Interviewer: The target is a Streptomyces toxin of the RelE/ParE family, from a type II toxin-antitoxin system.

Target sequence: MTGWEFEYDGHALASWSALPAEQRLHLDGIAARLVAAAEVKYPDDPEYGDPGVSALLQVAETPWVVSYQLHRPRRRVYIVQILGPSA

Starting nanobody, numbered sequentially: DVQLQASGGGSVQAGGSLRLSCVASQNISSFIVMGWYRQVPGSQRERVALIFDGLLIYAGSVEGRFTISRDNAKNSIYLQMNNLKPEDSAVYYCRARGTRAYWGQGTQVTVSS

Designer: All structures and binding effects here are computed, and none has been measured.

Interviewer: The first design combines Phe52→Tyr in CDR2 with Arg97→Trp in CDR3. Phe52 rests on the target's Ala36, Ala37 and Val40. Arg97 hydrogen-bonds to the target's Trp4 backbone, forms a salt bridge with Glu5 and touches Val35. What happens?

Designer: It underperforms in silico, with no reliable binding pose. Tryptophan cannot form that salt bridge, though either mutation could be responsible.

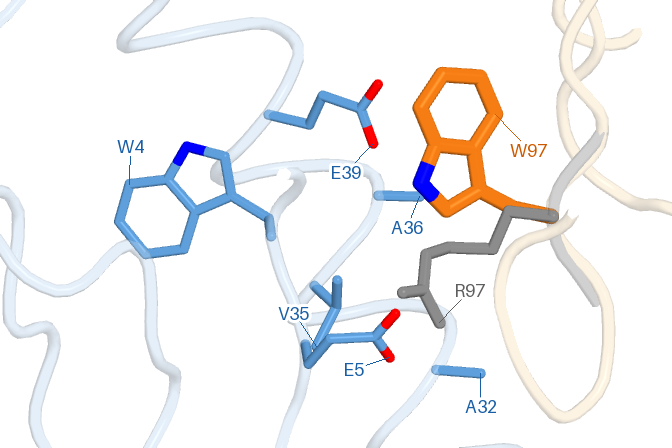
Arg97→Trp overlaid on the earlier pose near target Trp4 and Glu5, with the old side chain gray, the new orange and target residues blue. In every panel, a dashed line is a polar contact in that particular model; the discussion ignores those that don't recur across predictions.

Interviewer: What about Ile32→Asp with Phe52→Trp? Ile32, in CDR1, lies against Ala32, Arg33 and Ala36 of a target helix.

Designer: The calculation disfavors the pair and cannot place the binder confidently. A charge beside those alanines may be costly, as may the larger ring.

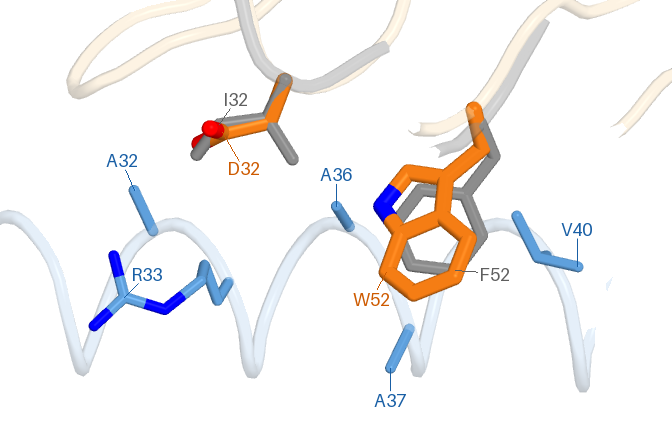
Ile32→Asp and Phe52→Trp overlaid on the earlier pose, by target Arg33, Ala36 and Val40.

Interviewer: And Arg97→Glu with Ala101→Arg? In CDR3, Arg97 pairs with the target's Glu5, which Ala101 only grazes.

Designer: This is expected to be a weaker binder, and its pose is uncertain. Glu97 would plausibly repel Glu5, with Arg101 apparently unable to compensate.

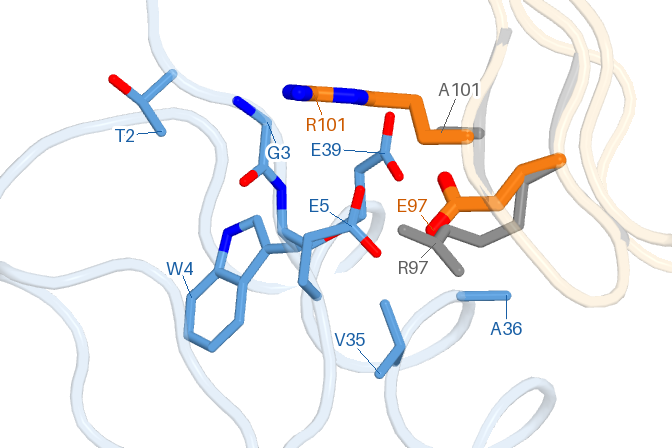
Arg97→Glu and Ala101→Arg overlaid on the earlier pose, by target Trp4, Glu5 and Glu39.

Interviewer: Val33, in CDR1, just brushes the target's Ala36 and Glu39. What does Val33→Gln do?

Designer: It is predicted to diminish binding. No dependable pose emerges, but a polar amide may be a poor fit beside Ala36.

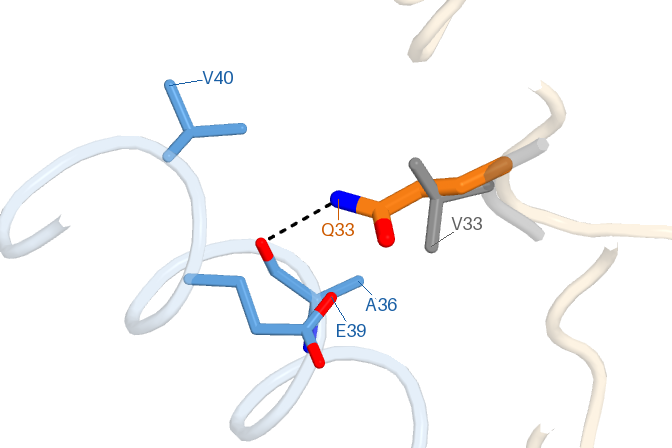
Val33→Gln near target Ala36, Glu39 and Val40.

Interviewer: How about Ile32→Gln alone, where isoleucine covers the target's Ala32, Arg33 and Ala36?

Designer: That is expected to hurt, and leaves the pose unresolved. As a lone mutation, it suggests that this patch prefers a hydrophobic partner.

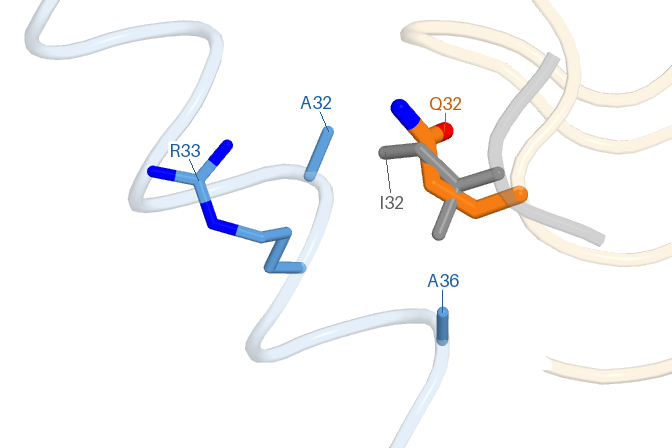
Ile32→Gln near target Ala32, Arg33 and Ala36.

Interviewer: Next come Ile57→Glu and Arg97→Gly. Ile57, in CDR2, leans on the target's Val40, while Arg97 reaches Trp4, Glu5 and Val35.

Designer: The design underperforms in silico and has no trustworthy pose. Glycine removes the arginine side chain, and glutamate brings charge to a nonpolar contact. Either could matter.

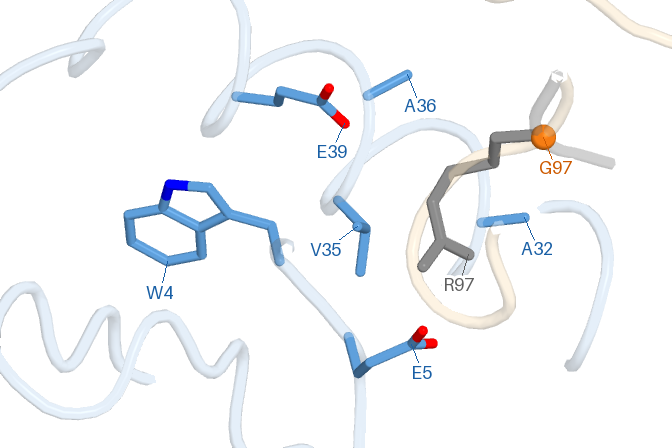
Arg97→Gly overlaid on the earlier pose, by target Trp4, Glu5 and Val35.

Interviewer: Suppose Phe52→Arg joins Arg97→Asn, changing the ring on the target's Val40 and the partner of its Glu5?

Designer: Predicted binding diminishes, and the placement is unclear. Asparagine is probably too short and neutral to replace Arg97, while Arg52 would put a charge on nonpolar surface.

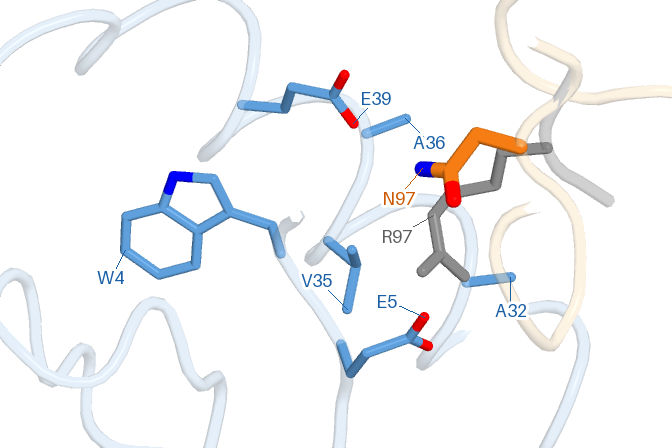
Arg97→Asn overlaid on the earlier pose, by target Trp4, Glu5 and Glu39.

Interviewer: And Ile32→Lys with Phe52→Asp? Both original residues touch the target's Ala36.

Designer: The calculation disfavors them, again without a settled pose. Both replace hydrophobic packing with charge, a likely liability here. The starting nanobody remains the best design so far.

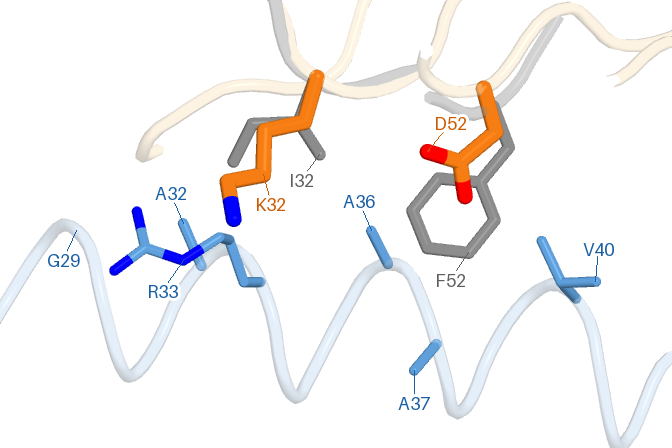
Ile32→Lys and Phe52→Asp overlaid on the earlier pose, by target Arg33, Ala36 and Val40.

Interviewer: In CDR3, Thr99 sits against the target's Phe6 and Asp28, and Arg100 has no lasting contact. What about Thr99→Val with Arg100→His?

Designer: This outperforms the start in silico, so both carry forward. Val99 touches the same residues, and His100 makes no consistent contact. Replacing a hydroxyl with a methyl may suit Phe6, but the two effects cannot be separated.

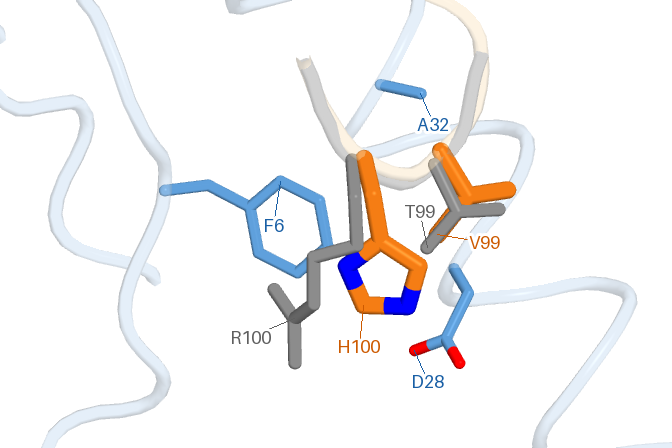
Thr99→Val and Arg100→His with target Phe6, Asp28 and Ala32.

Interviewer: From there, consider Ile32→Val with Gly54→Asp. Ile32 packs against the target helix, while Gly54 in CDR2 has no regular target contact.

Designer: They are expected to hurt, and the pose becomes doubtful. Valine may cover too little of the helix, or the loop may need glycine's flexibility.

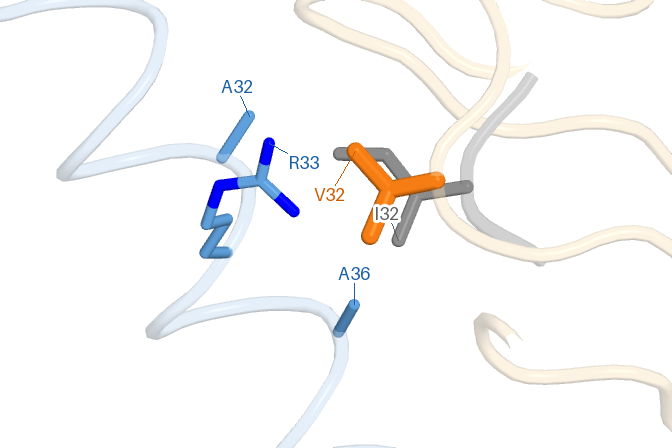
Ile32→Val near target Ala32, Arg33 and Ala36.

Interviewer: What of Leu50→His and Ile57→Phe in CDR2? Leu50 skims the target's Val40, and Ile57 presses on it.

Designer: The design is expected to be a much weaker binder, with no credible pose. Rings may fit poorly around Val40, and histidine also adds polarity.

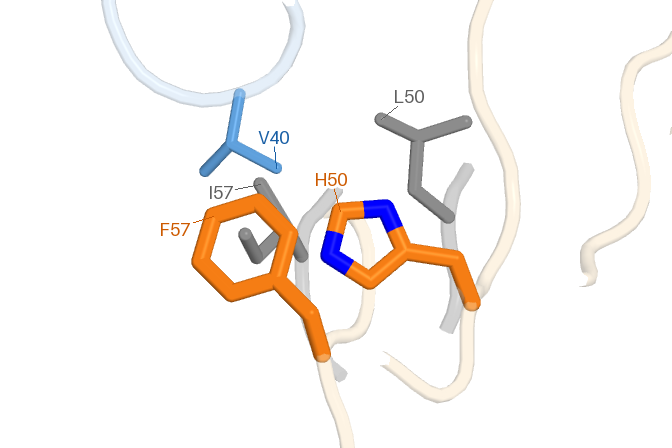
Leu50→His and Ile57→Phe around target Val40.

Interviewer: And Leu50→Arg alone, at that light contact with the target's Val40?

Designer: It is strongly disfavored by the calculation, and no clear pose results. So slight a contact hardly explains this. Leucine may support the neighboring binder side chains in a way polar replacements cannot.

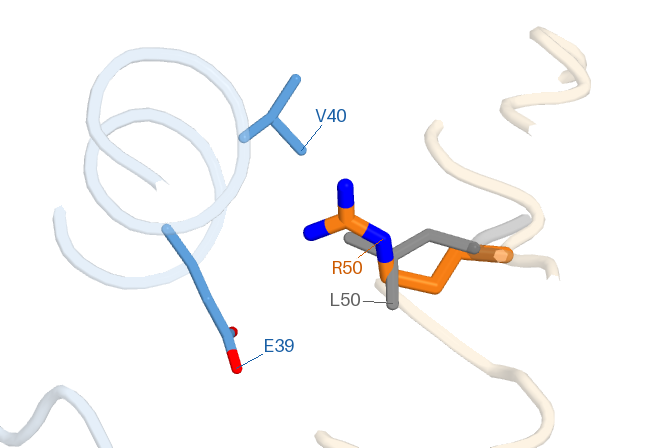
Leu50→Arg near target Glu39 and Val40.

Interviewer: Now Phe52→Tyr comes with Ala101→Ser. Phe52 covers the target's Ala36, Ala37 and Val40, and Ala101 hardly reaches Glu5.

Designer: Together they are predicted to boost binding, giving the best design so far. Tyr52 keeps Ala36 and Val40 but not Ala37, Ser101 hydrogen-bonds to Glu5, and the binder's Val33 settles onto Ala36. Val99 loses the target's Phe6, and Arg97 loses a salt bridge to Glu39 seen in the preceding best design. Credit is unclear, but tyrosine's acceptance here suggests Trp97 was the first design's problem.

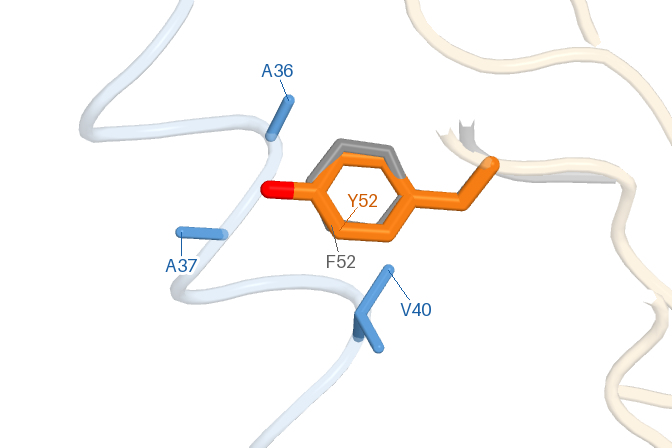
Phe52→Tyr against target Ala36, Ala37 and Val40.

Interviewer: With Val33 now resting on the target's Ala36, what does Val33→Leu do?

Designer: It is expected to help, and it stays. Leu33 packs against both Ala36 and Glu39. It probably fills more space than valine without bringing glutamine's polarity.

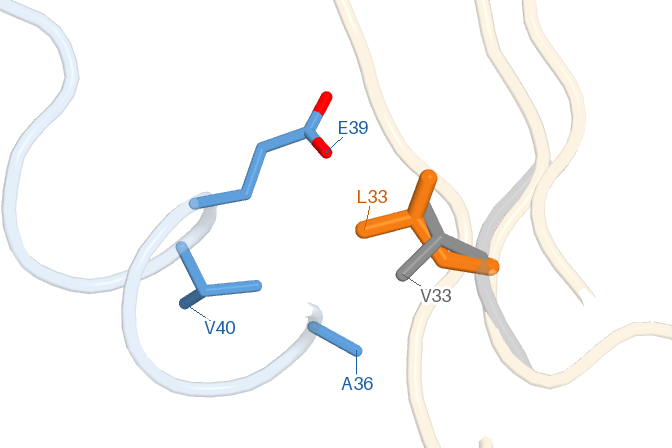
Val33→Leu near target Ala36, Glu39 and Val40.

Interviewer: What about the reversal, Ser101→Ala? Serine hydrogen-bonds to the target's Glu5.

Designer: It outperforms the best design so far in silico and is kept. Ala101 only brushes Glu5, but the binder's Arg95 now packs against the target's Glu39, and Arg97 regains its salt bridge there. Those contacts may outweigh serine's bond. This also suggests that Tyr52 drove the earlier gain.

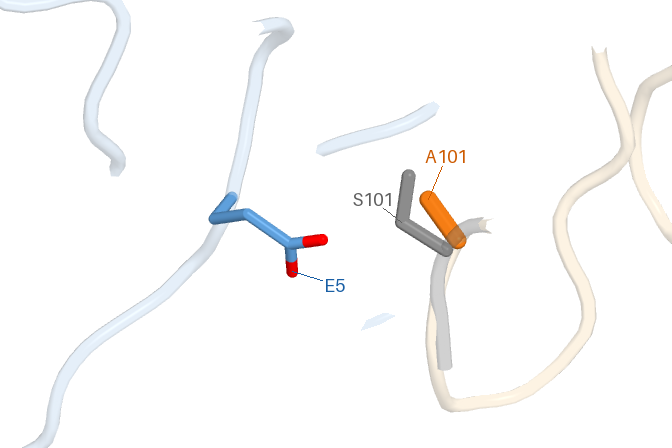
Ser101→Ala beside target Glu5.

Interviewer: Gly98, in CDR3, makes glancing contact with the target's Ala32. How does Gly98→Arg fare?

Designer: The calculation favors it, so it carries forward. Arg98 itself still scarcely touches Ala32. However, His100 now packs against and hydrogen-bonds to the target's Glu5, and Arg95 reaches its Gly3, while Arg97 gives up contact with Ala36. The benefit may be indirect, through the loop's shape.

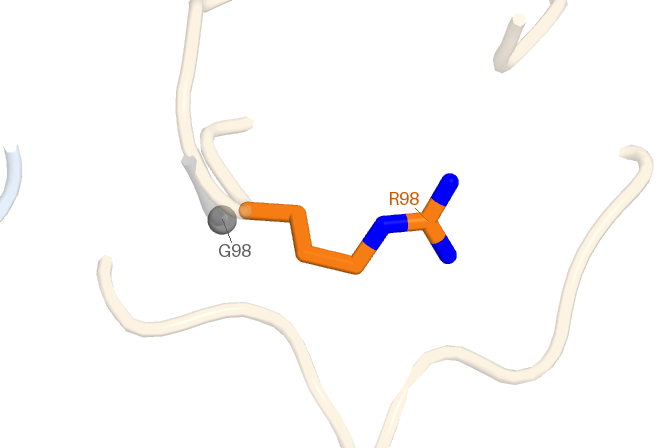
Gly98→Arg, with no target residue close enough to draw.

Interviewer: Then Arg95→Ile? This CDR3 arginine packs against the target's Gly3 and Glu39, hydrogen-bonds to the Trp4 backbone and forms a salt bridge with Glu39.

Designer: Predicted binding diminishes sharply. Ile95 retains only a faint touch on Glu39, presumably because it lacks arginine's reach, charge and side-chain hydrogen-bond donors.

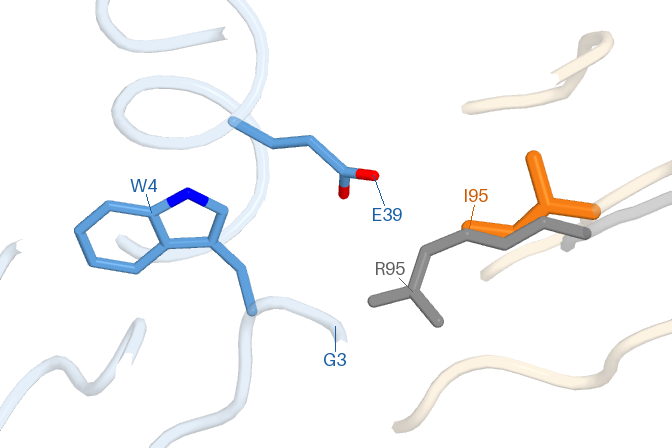
Arg95→Ile near target Gly3, Trp4 and Glu39.

Interviewer: And Leu33→Tyr, where leucine lies against the target's Ala36 and Glu39?

Designer: It is expected to be a weaker binder. Tyr33 keeps both contacts and adds a hydrogen bond to Glu39, but Ile57 comes off the target's Val40, and Arg95 off its Gly3. The bulkier ring may shift the fit.

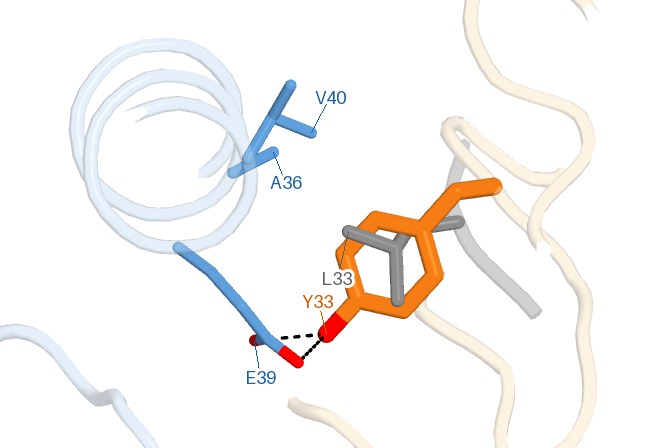
Leu33→Tyr near target Ala36, Glu39 and Val40.

Interviewer: What about Arg97→Lys? Arg97 forms salt bridges with the target's Glu5 and Glu39, bonds to the Trp4 backbone and touches Val35.

Designer: It underperforms by a wide margin in silico. Lys97 keeps only the Trp4 bond. Arg95 loses the target's Gly3 and Trp4, and Ile57 loses Val40. Positive charge alone seems insufficient: arginine's broad guanidinium group can bridge partners that lysine's amine apparently cannot.

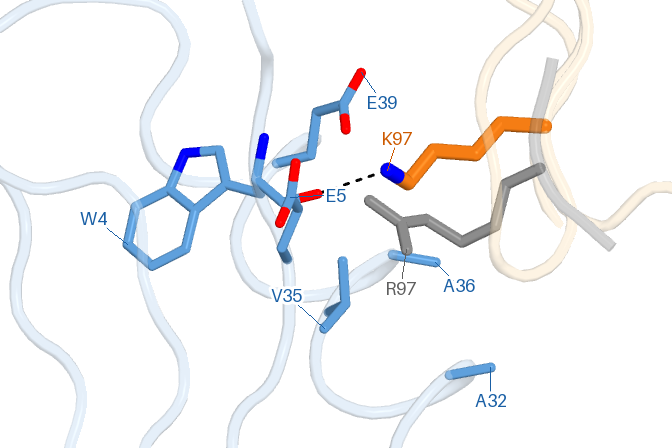
Arg97→Lys near target Trp4, Glu5, Val35 and Glu39.

Interviewer: Which design is best overall?

Designer: The one carrying Val33→Leu, Phe52→Tyr, Gly98→Arg, Thr99→Val and Arg100→His. It is expected to be a much stronger binder than the start, and its interface is modelled with confidence.

Its sequence: DVQLQASGGGSVQAGGSLRLSCVASQNISSFILMGWYRQVPGSQRERVALIYDGLLIYAGSVEGRFTISRDNAKNSIYLQMNNLKPEDSAVYYCRARRVHAYWGQGTQVTVSS

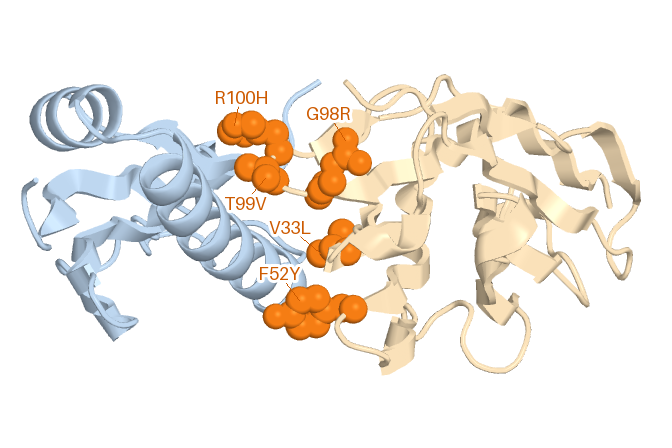
The final complex, with the target pale blue, the binder pale orange and side chains that differ from the start as orange spheres.

Interviewer: So what does this target want from a binder?

Designer: The predictions favor arginines at binder positions 95 and 97, engaging the target's Trp4 backbone and Glu39, with Arg97 also reaching Glu5. Along the target helix from Ala32 to Val40, they favor well-sized, largely hydrophobic side chains: Ile32, Leu33, Tyr52 and Ile57, with Leu50 alongside.

In the final model, Val99 and His100 meet the target's Phe6, His100 and the Ala101 backbone bond to Glu5, and Arg98 may shape the loop. The framework's Tyr37, Arg45 and Arg47 contact the target's Glu39, Met1 and Val40 respectively, though no design varies them.

The predictions argue against replacing Arg95 or Arg97, even the latter with lysine, and against putting glutamine or charge in the hydrophobic positions. They also discourage adding a hydrogen bond, as with Tyr33 or Ser101, at the expense of neighboring contacts.